The binder covers a largely helical surface of a DUF1289 domain-containing protein, where hydrophobic side chains lie among polar and charged ones, next to a cysteine-bearing loop. It is a minibinder of 94 residues that meets this surface with its second and third helices and the loop between them. All structures and effects on binding described here come from computation rather than experiment.

Target sequence: MTQISRSQGESSPRKPDVPTAMRDLIQTLRATLPFGVPEAQICSGNCQGCSRTLLDFLESELDDWERRLAAGERLGLSEFSRLIQTSHKVRRVLIRNGLLAAGD

Starting binder sequence: SRRERLRALSEEEKERLVERQRELFLFFVRWIVREAKEDEFSPEERARLRAFLRRKERRHVAILRRLAEEAGLSPEEAVERFEADVDALIAALQ

The two are predicted to dock like this:
């Protein structure tokens, strides 16, 4: 029943699927979240500008991971899972504040 | 961008611009701290958010200093008060 786990630990698994999954996640987040949203003018006074700061936070996290991956840093499933969880929380805030549509 | 960028503003308008720039960042920090608590960001996520806010603070300090200088105001006074206010707000993001 564990016939599929054979590919683990072969000769030199220097580039496991986790780094590829992380790059794909980062690309997906950049494509689906409104990182390029025009800055709302400060005169609006609504929460849209505040959500922009949280978007900037997530974007800086994505930039940091891209640099670390390019430098060959090893990462595990826990780092991948953490980014997913953080993006989920950011998405909820964006939806609550009207910057992202809730799953249509 | 040099002093001539601000030459069209009165002295009073320049002072309001500096104060508005300061208050804008503090408003965003207060809001984001509240949102992180409401969505139950973990201690690790909060620590990373604090680090990010410190980087943003540095950019705002540079902007605030330049604006105060071009407005003929003390950049040291503007920055000193701003940094103290940011320290207090970021401490709430425990």
């Amino acid at each position: 029943m564990t016939q599929i786990s054979r590919s683990q630990g072969e000769s030199s698994p220097r580039k496991p699927d986790v780094p590829t999954a992380m790059r794909d996640l980062i690309q997906t987040l950049r494509a689906t979240l409104p990182f390029g949203v025009p800055e709302a003018q400060i005169c609006s006074g609504n929460c849209q500008g505040c959500s922009r700061t949280l978007l900037d936070f997530l974007e800086s996290e994505l930039d940091d991971w891209e640099r670390r991956l390019a430098a060959g840093e090893r990462l595990g499933l826990s780092e991948f899972s953490r980014l997913i969880q953080t993006s989920h929380k950011v998405r909820r805030v964006l939806i609550r504040n009207g910057l992202l549509a809730a799953g249509d | 961008s040099r002093r001539e960028r601000l030459r069209a503003l009165s002295e009073e308008e320049k002072e309001r611009l500096v104060e508005r720039q300061r208050e804008l960042f503090l408003f965003f920090v207060r809001w984001i701290v509240r949102e992180a608590k409401e969505d139950e960001f973990s201690p690790e996520e909060r620590a990373r958010l604090r680090a990010f806010l410190r980087r943003k603070e540095r950019r705002h300090v540079a902007i605030l200093r330049r604006l105060a200088e071009e407005a003929g105001l003390s950049p040291e006074e503007a920055v000193e008060r701003f940094e103290a206010d940011v320290d207090a707000l970021i401490a709430a993001l425990q």

## Round 1: E45F and R48Y

Introducing E45F and R48Y together gives a predicted decline in binding. Both positions lie in binder helix 3, where E45 hydrogen-bonds to target T86 and forms a salt bridge with K89, while R48 packs against target F57 and pairs with E61 and D64. The variant cannot be placed reliably on the target. Loss of complementary charges is a plausible cause, though the two changes are not separated here, and the starting design is kept.

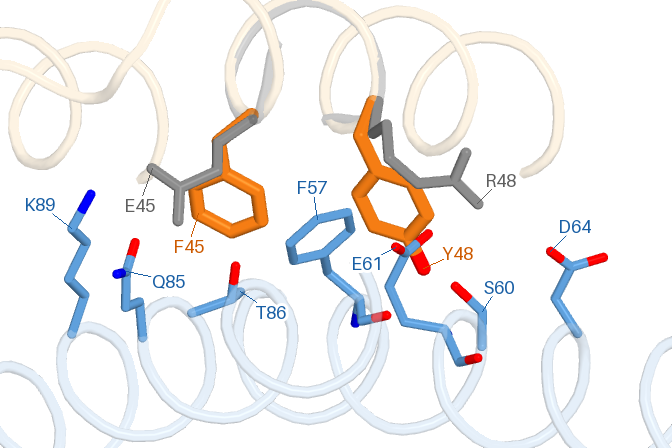
E45F and R48Y laid onto the earlier design's pose, with old side chains in gray, new ones in orange and target residues, including F57, E61, T86 and K89, in blue. Only one of the repeated predictions is pictured each time, with dashes for its possible hydrogen bonds; the discussion ignores those that don't recur across predictions.

## Round 2: D39P and E45F

For D39P with E45F, the predicted binding outlook is negative. Binder D39, at the end of helix 2, forms salt bridges with target R92 and R96, so this pair removes acidic partners for those arginines and for target K89. Proline may also strain the helix end. With no dependable model of the complex, neither change can be singled out, and both are dropped.

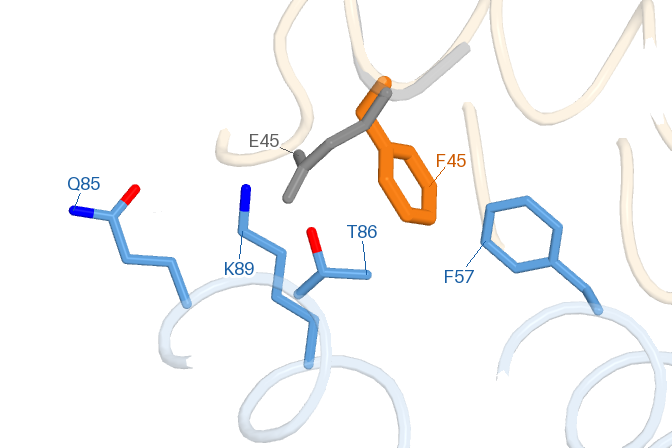
E45F overlaid on the earlier design's pose, near target F57, Q85, T86 and K89.

## Round 3: F52W

In the F52W variant, the modelled interaction with the target is weakened. Binder F52, in helix 3, rests against target D56, F57 and S60. Tryptophan is also aromatic, but its larger ring system may fit this spot poorly. Its contacts remain uncertain, and phenylalanine stays.

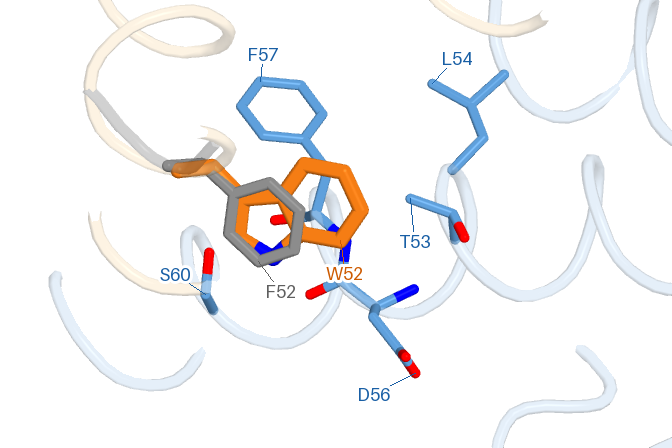
F52W laid onto the earlier design's pose, with target D56, F57 and S60.

## Round 4: F52R

Consider F52R, which is predicted to worsen binding. Arginine could in principle pair with nearby target D56 or E61, yet no reliable bound arrangement emerges. A flexible, charged side chain seems a poor substitute for a phenyl ring beside target F57, and the change is set aside.

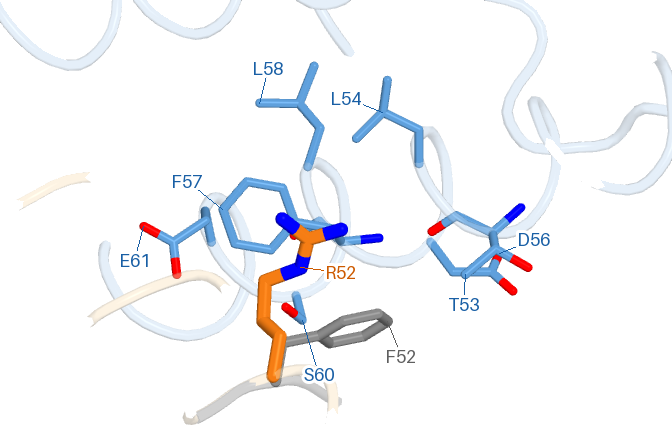
F52R overlaid on the earlier design's pose, among target D56, F57, S60 and E61.

## Round 5: E38D

Set against the best design so far, the E38D variant is expected to bind more weakly. Binder E38, in helix 2, forms a salt bridge with target R96. Aspartate keeps the charge but is one methylene shorter, so reach may matter, although the complex is too uncertain to confirm this. The starting design still leads.

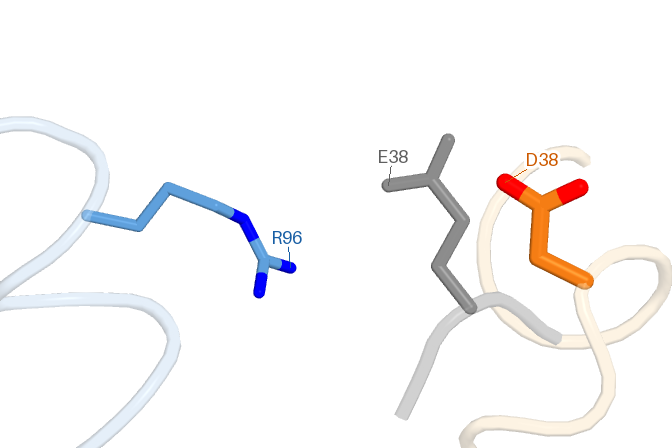
E38D laid onto the earlier design's pose, beside target R96.

## Round 6: W31F and D39G

Introducing W31F and D39G yields a predicted improvement in binding. In binder helix 2, W31 lies against target C47, C50, S51 and V93, whereas the smaller F31 keeps only C50 and V93. Binder G39 gives up the salt bridges to target R92 and R96 and merely grazes K89. These reduced contacts do not explain the gain, and neither change can be credited alone. Both are carried forward.

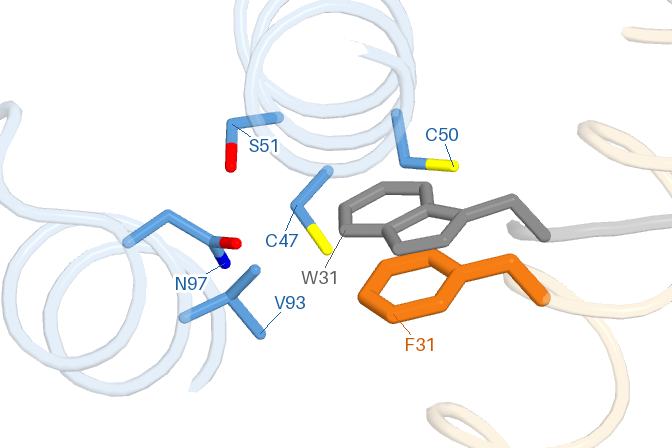
W31F with target C47, C50, S51, V93 and N97.

## Round 7: F27G

The computed binding outlook for F27G is strongly positive. Binder F27, in helix 2, leans on target C50, while glycine makes no lasting contact. Elsewhere, binder F28 gains packing against target T53, and binder E44 loses its salt bridge to target R82. Removing a bulky ring beside the target loop may let the helix settle more favorably. F27G joins the best design so far.

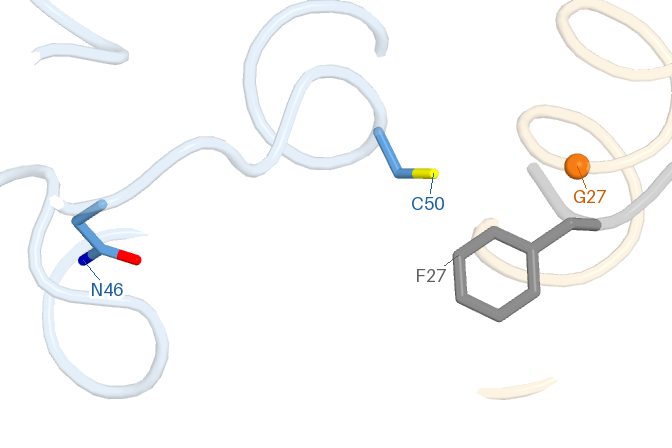
F27G beside target N46 and C50.

## Round 8: F52K

In the F52K variant, the predicted interaction is greatly weakened. The binder ring that sits against target D56, F57 and S60 gives way to a flexible cation, and the complex cannot be modelled with confidence. As with arginine, a possible charge pair with target D56 appears not to make up for the ring. F52 is retained.

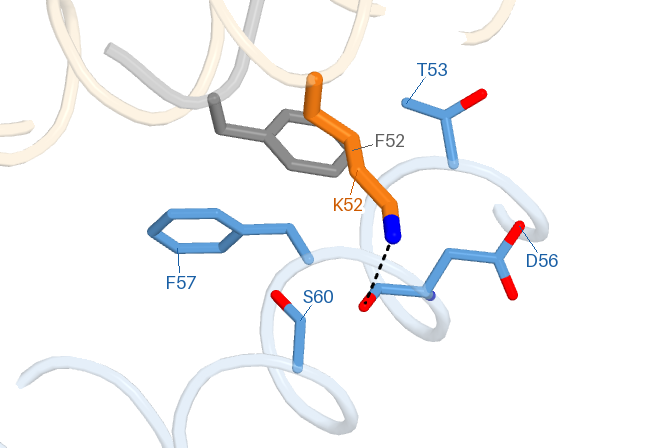
F52K with target T53, D56, F57 and S60.

## Round 9: F52M

Consider F52M, which is expected to worsen binding sharply. Methionine is hydrophobic, yet it too leaves the binder without a trustworthy placement. Taken with the tryptophan, arginine and lysine variants, this suggests that the patch around target F57 prefers the particular size and flat shape of phenylalanine. The change is not kept.

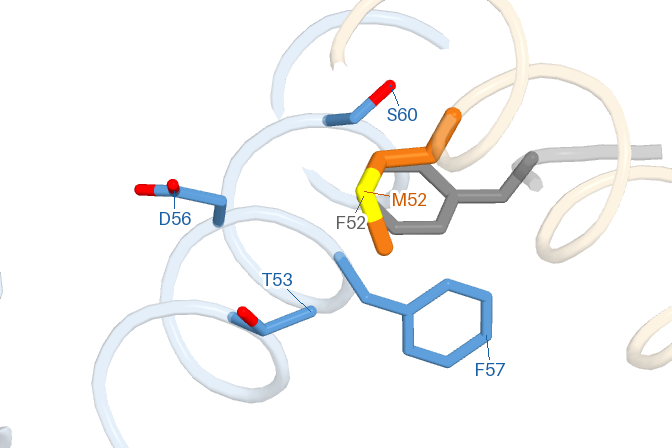
F52M near target T53, D56, F57 and S60.

## Round 10: G27Y

Compared with the best design so far, the G27Y variant is predicted to bind more weakly. Tyrosine restores contact with target C50, the salt bridge from binder E44 to target R82 returns, and binder F28 no longer packs against target T53. This reverses the contact shifts of round 7, supporting the inference that an aromatic ring here holds the binder in a less favorable position. G27 stays.

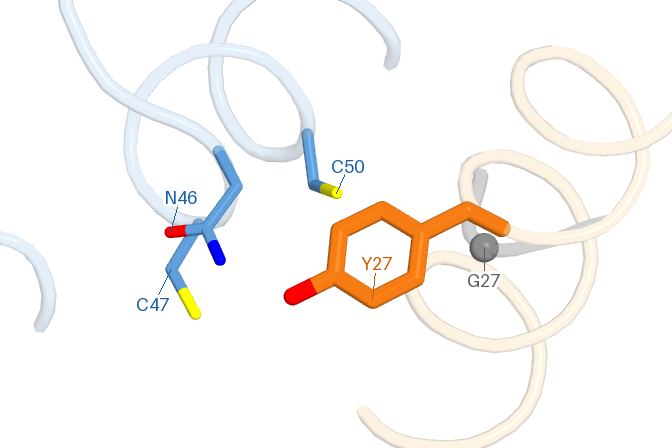
G27Y with target N46, C47 and C50.

## Round 11: I32A

Introducing I32A brings an improvement in modelled binding. Binder I32, in helix 2, packs against target T53 and L54. Alanine still touches T53 and adds a backbone hydrogen bond to it, and the binder shifts on the target. Binder F28 now reaches target D56, and binder E35 and F41 both meet target L54. In exchange, binder F31 leaves target V93, and binder E35 loses its salt bridge to target R96.

Trimming a branched side chain probably lets the helix approach target T53 while other binder residues close around L54. I32A is carried forward.

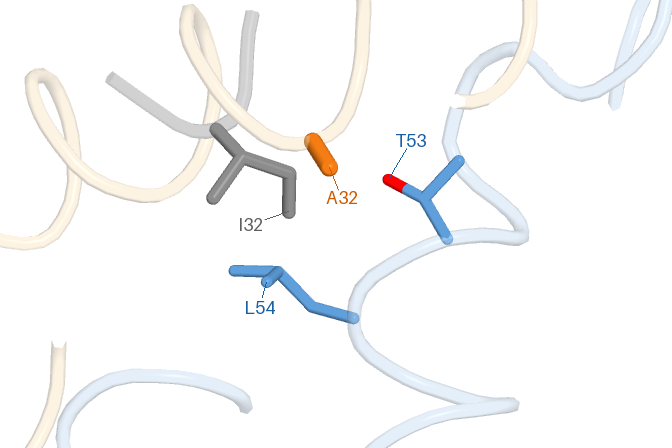
I32A beside target T53 and L54.

## Round 12: E40N

For E40N, the modelled binding outlook is negative. This binder loop residue hydrogen-bonds to target K89 through the backbone both before and after, so the contacts do not account for the decline. One possibility is that the lost negative charge offered longer-range attraction to this basic part of the target. E40 is retained.

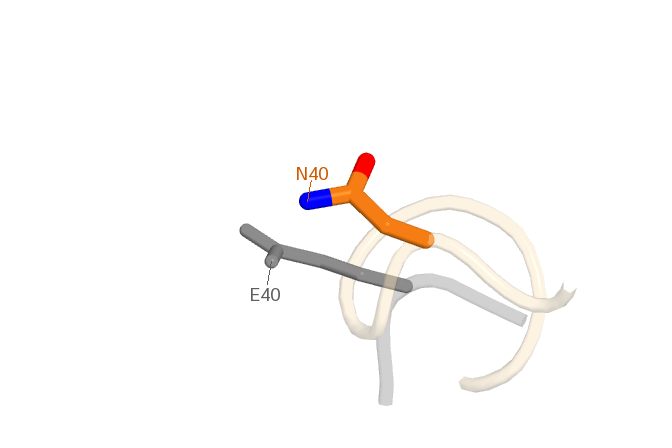
E40N, with no target residue close enough to be drawn.

## Round 13: E38H

In the E38H variant, the computed interaction is weakened. In the best design so far, binder E38 lies against target V93 and R96 and makes a backbone hydrogen bond with R96. Histidine only brushes that arginine. Binder K56 gains a salt bridge to target D56, while binder F28 loses contact with it. Together with E38D, this suggests that both the length and the charge of glutamate suit the site, and E38 remains.

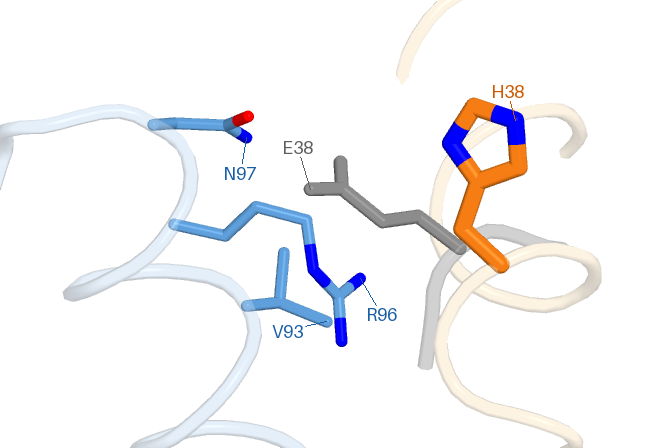
E38H with target V93, R96 and N97.

## Round 14: L67V

Consider L67V, which is predicted to leave binding about the same. Neither leucine nor valine at this position in binder helix 3 contacts the target consistently, which fits a neutral result. Binder F31 loses its packing against target C50 at no evident net cost. The change is not adopted.

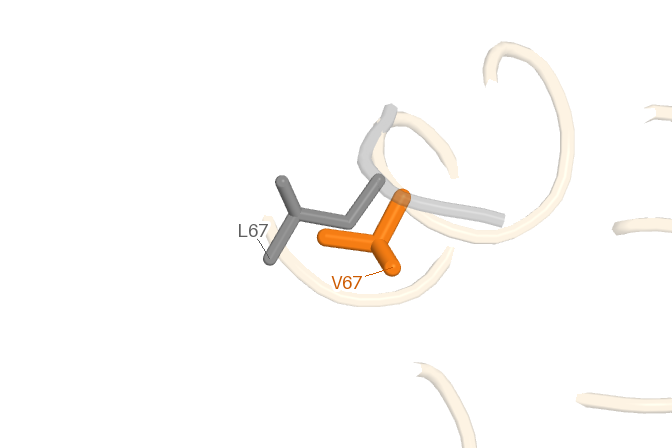
L67V, with no target residue near enough to appear.

## Round 15: R48Y

Against the best design so far, the R48Y variant is expected to bind far more weakly. Binder R48 now lies along target F57 and E61, forms a salt bridge with E61 and hydrogen-bonds to T86. With tyrosine, no convincing complex is obtained. A rigid, neutral ring probably cannot reproduce this mix of reach, charge and hydrogen bonding. Paired with E45F in round 1, the change is here unfavorable on its own and is discarded.

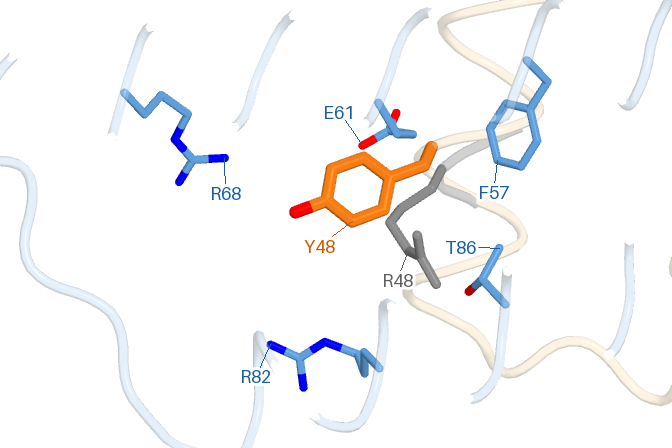
R48Y among target F57, E61, R68, R82 and T86.

## Round 16: R48T

Introducing R48T produces a decline in predicted binding. Threonine still touches target F57 and E61 but makes neither the salt bridge to E61 nor the hydrogen bond to T86. The binder also moves: its F28 trades target D56 for E39, C43 and C50, and its F41 loses target L54 and F57. Packing alone seems insufficient at this position, and R48 is kept.

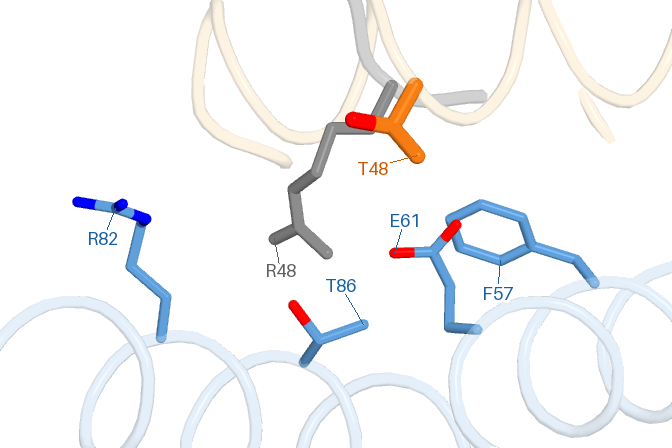
R48T with target F57, E61, R82 and T86.

## Round 17: F28Q

The predicted binding outlook for F28Q is roughly neutral. Binder F28, in helix 2, rests on target T53 and D56, whereas glutamine makes only glancing contact with target S51 and T53. The ring's packing against these polar residues may therefore add little. With no clear gain, F28 stays.

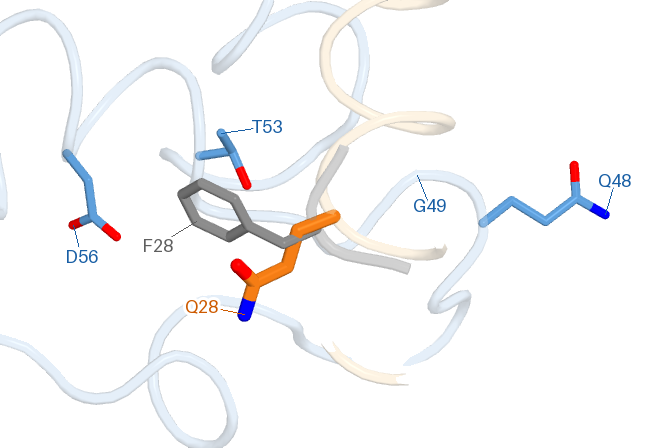
F28Q near target Q48, G49, T53 and D56.

## Round 18: A32S

In the A32S variant, the modelled strength of the interaction is essentially preserved. Binder A32 packs against target T53 and shares a backbone hydrogen bond with it, while serine touches it only lightly. Since alanine and serine fare alike and isoleucine fares worse, small size may matter more than those particular contacts. A32 is retained.

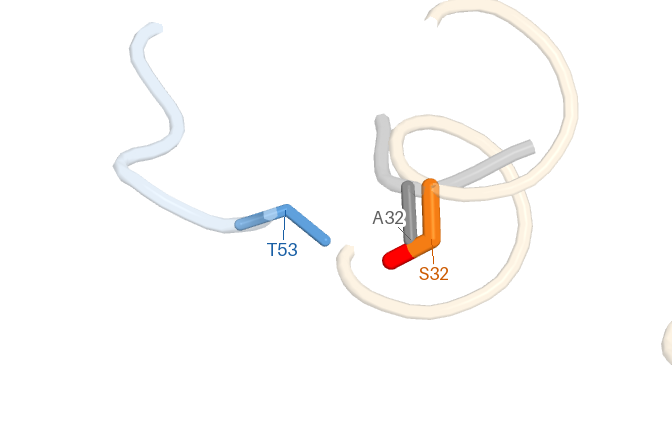
A32S beside target T53.

## What the predictions favor

The best design overall is that of round 11, which carries F27G, W31F, I32A and D39G. Its interface is modelled with confidence, and it is predicted to bind far better than the starting design.

Final binder sequence: SRRERLRALSEEEKERLVERQRELFLGFVRFAVREAKEGEFSPEERARLRAFLRRKERRHVAILRRLAEEAGLSPEEAVERFEADVDALIAALQ

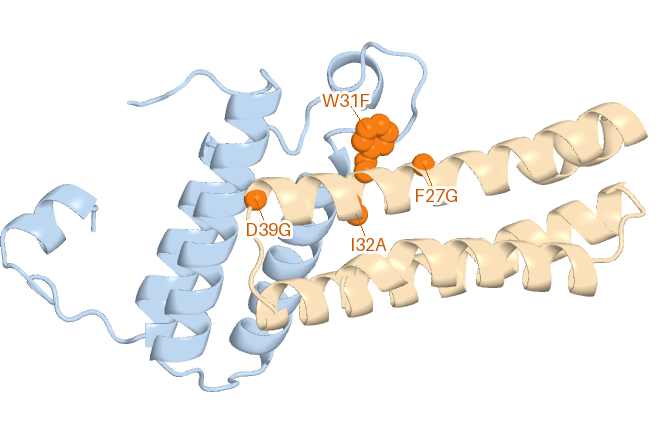
The whole final complex, with the target in pale blue, the binder in pale orange and the side chains that differ from the start as orange spheres.

The predictions favor a hydrophobic center in which binder F41 and L49 cover target L54 and F57, with binder F52 also against F57. Position 52 prefers phenylalanine to the larger aromatic, flexible nonpolar and basic alternatives tried. Around this center, they favor long, charged side chains: arginine at binder position 48 for target E61 and T86, and glutamate at binder positions 38 and 40 near target R96 and K89. Binder E45 engages target T86 and K89, and binder E35 engages target T53 and L54, though E45 is changed only in pairs and E35, F41 and L49 are never varied.

Along binder helix 2, the predictions favor less bulk, with glycine at 27 and alanine or serine at 32. Phenylalanine at 31 and glycine at 39 are supported only as a pair, while position 28 tolerates glutamine and 67 tolerates valine. They argue against an aromatic ring at binder position 27, a bulky branched residue at 32, and shortening or neutralizing the charged side chains at 38, 40 and 48.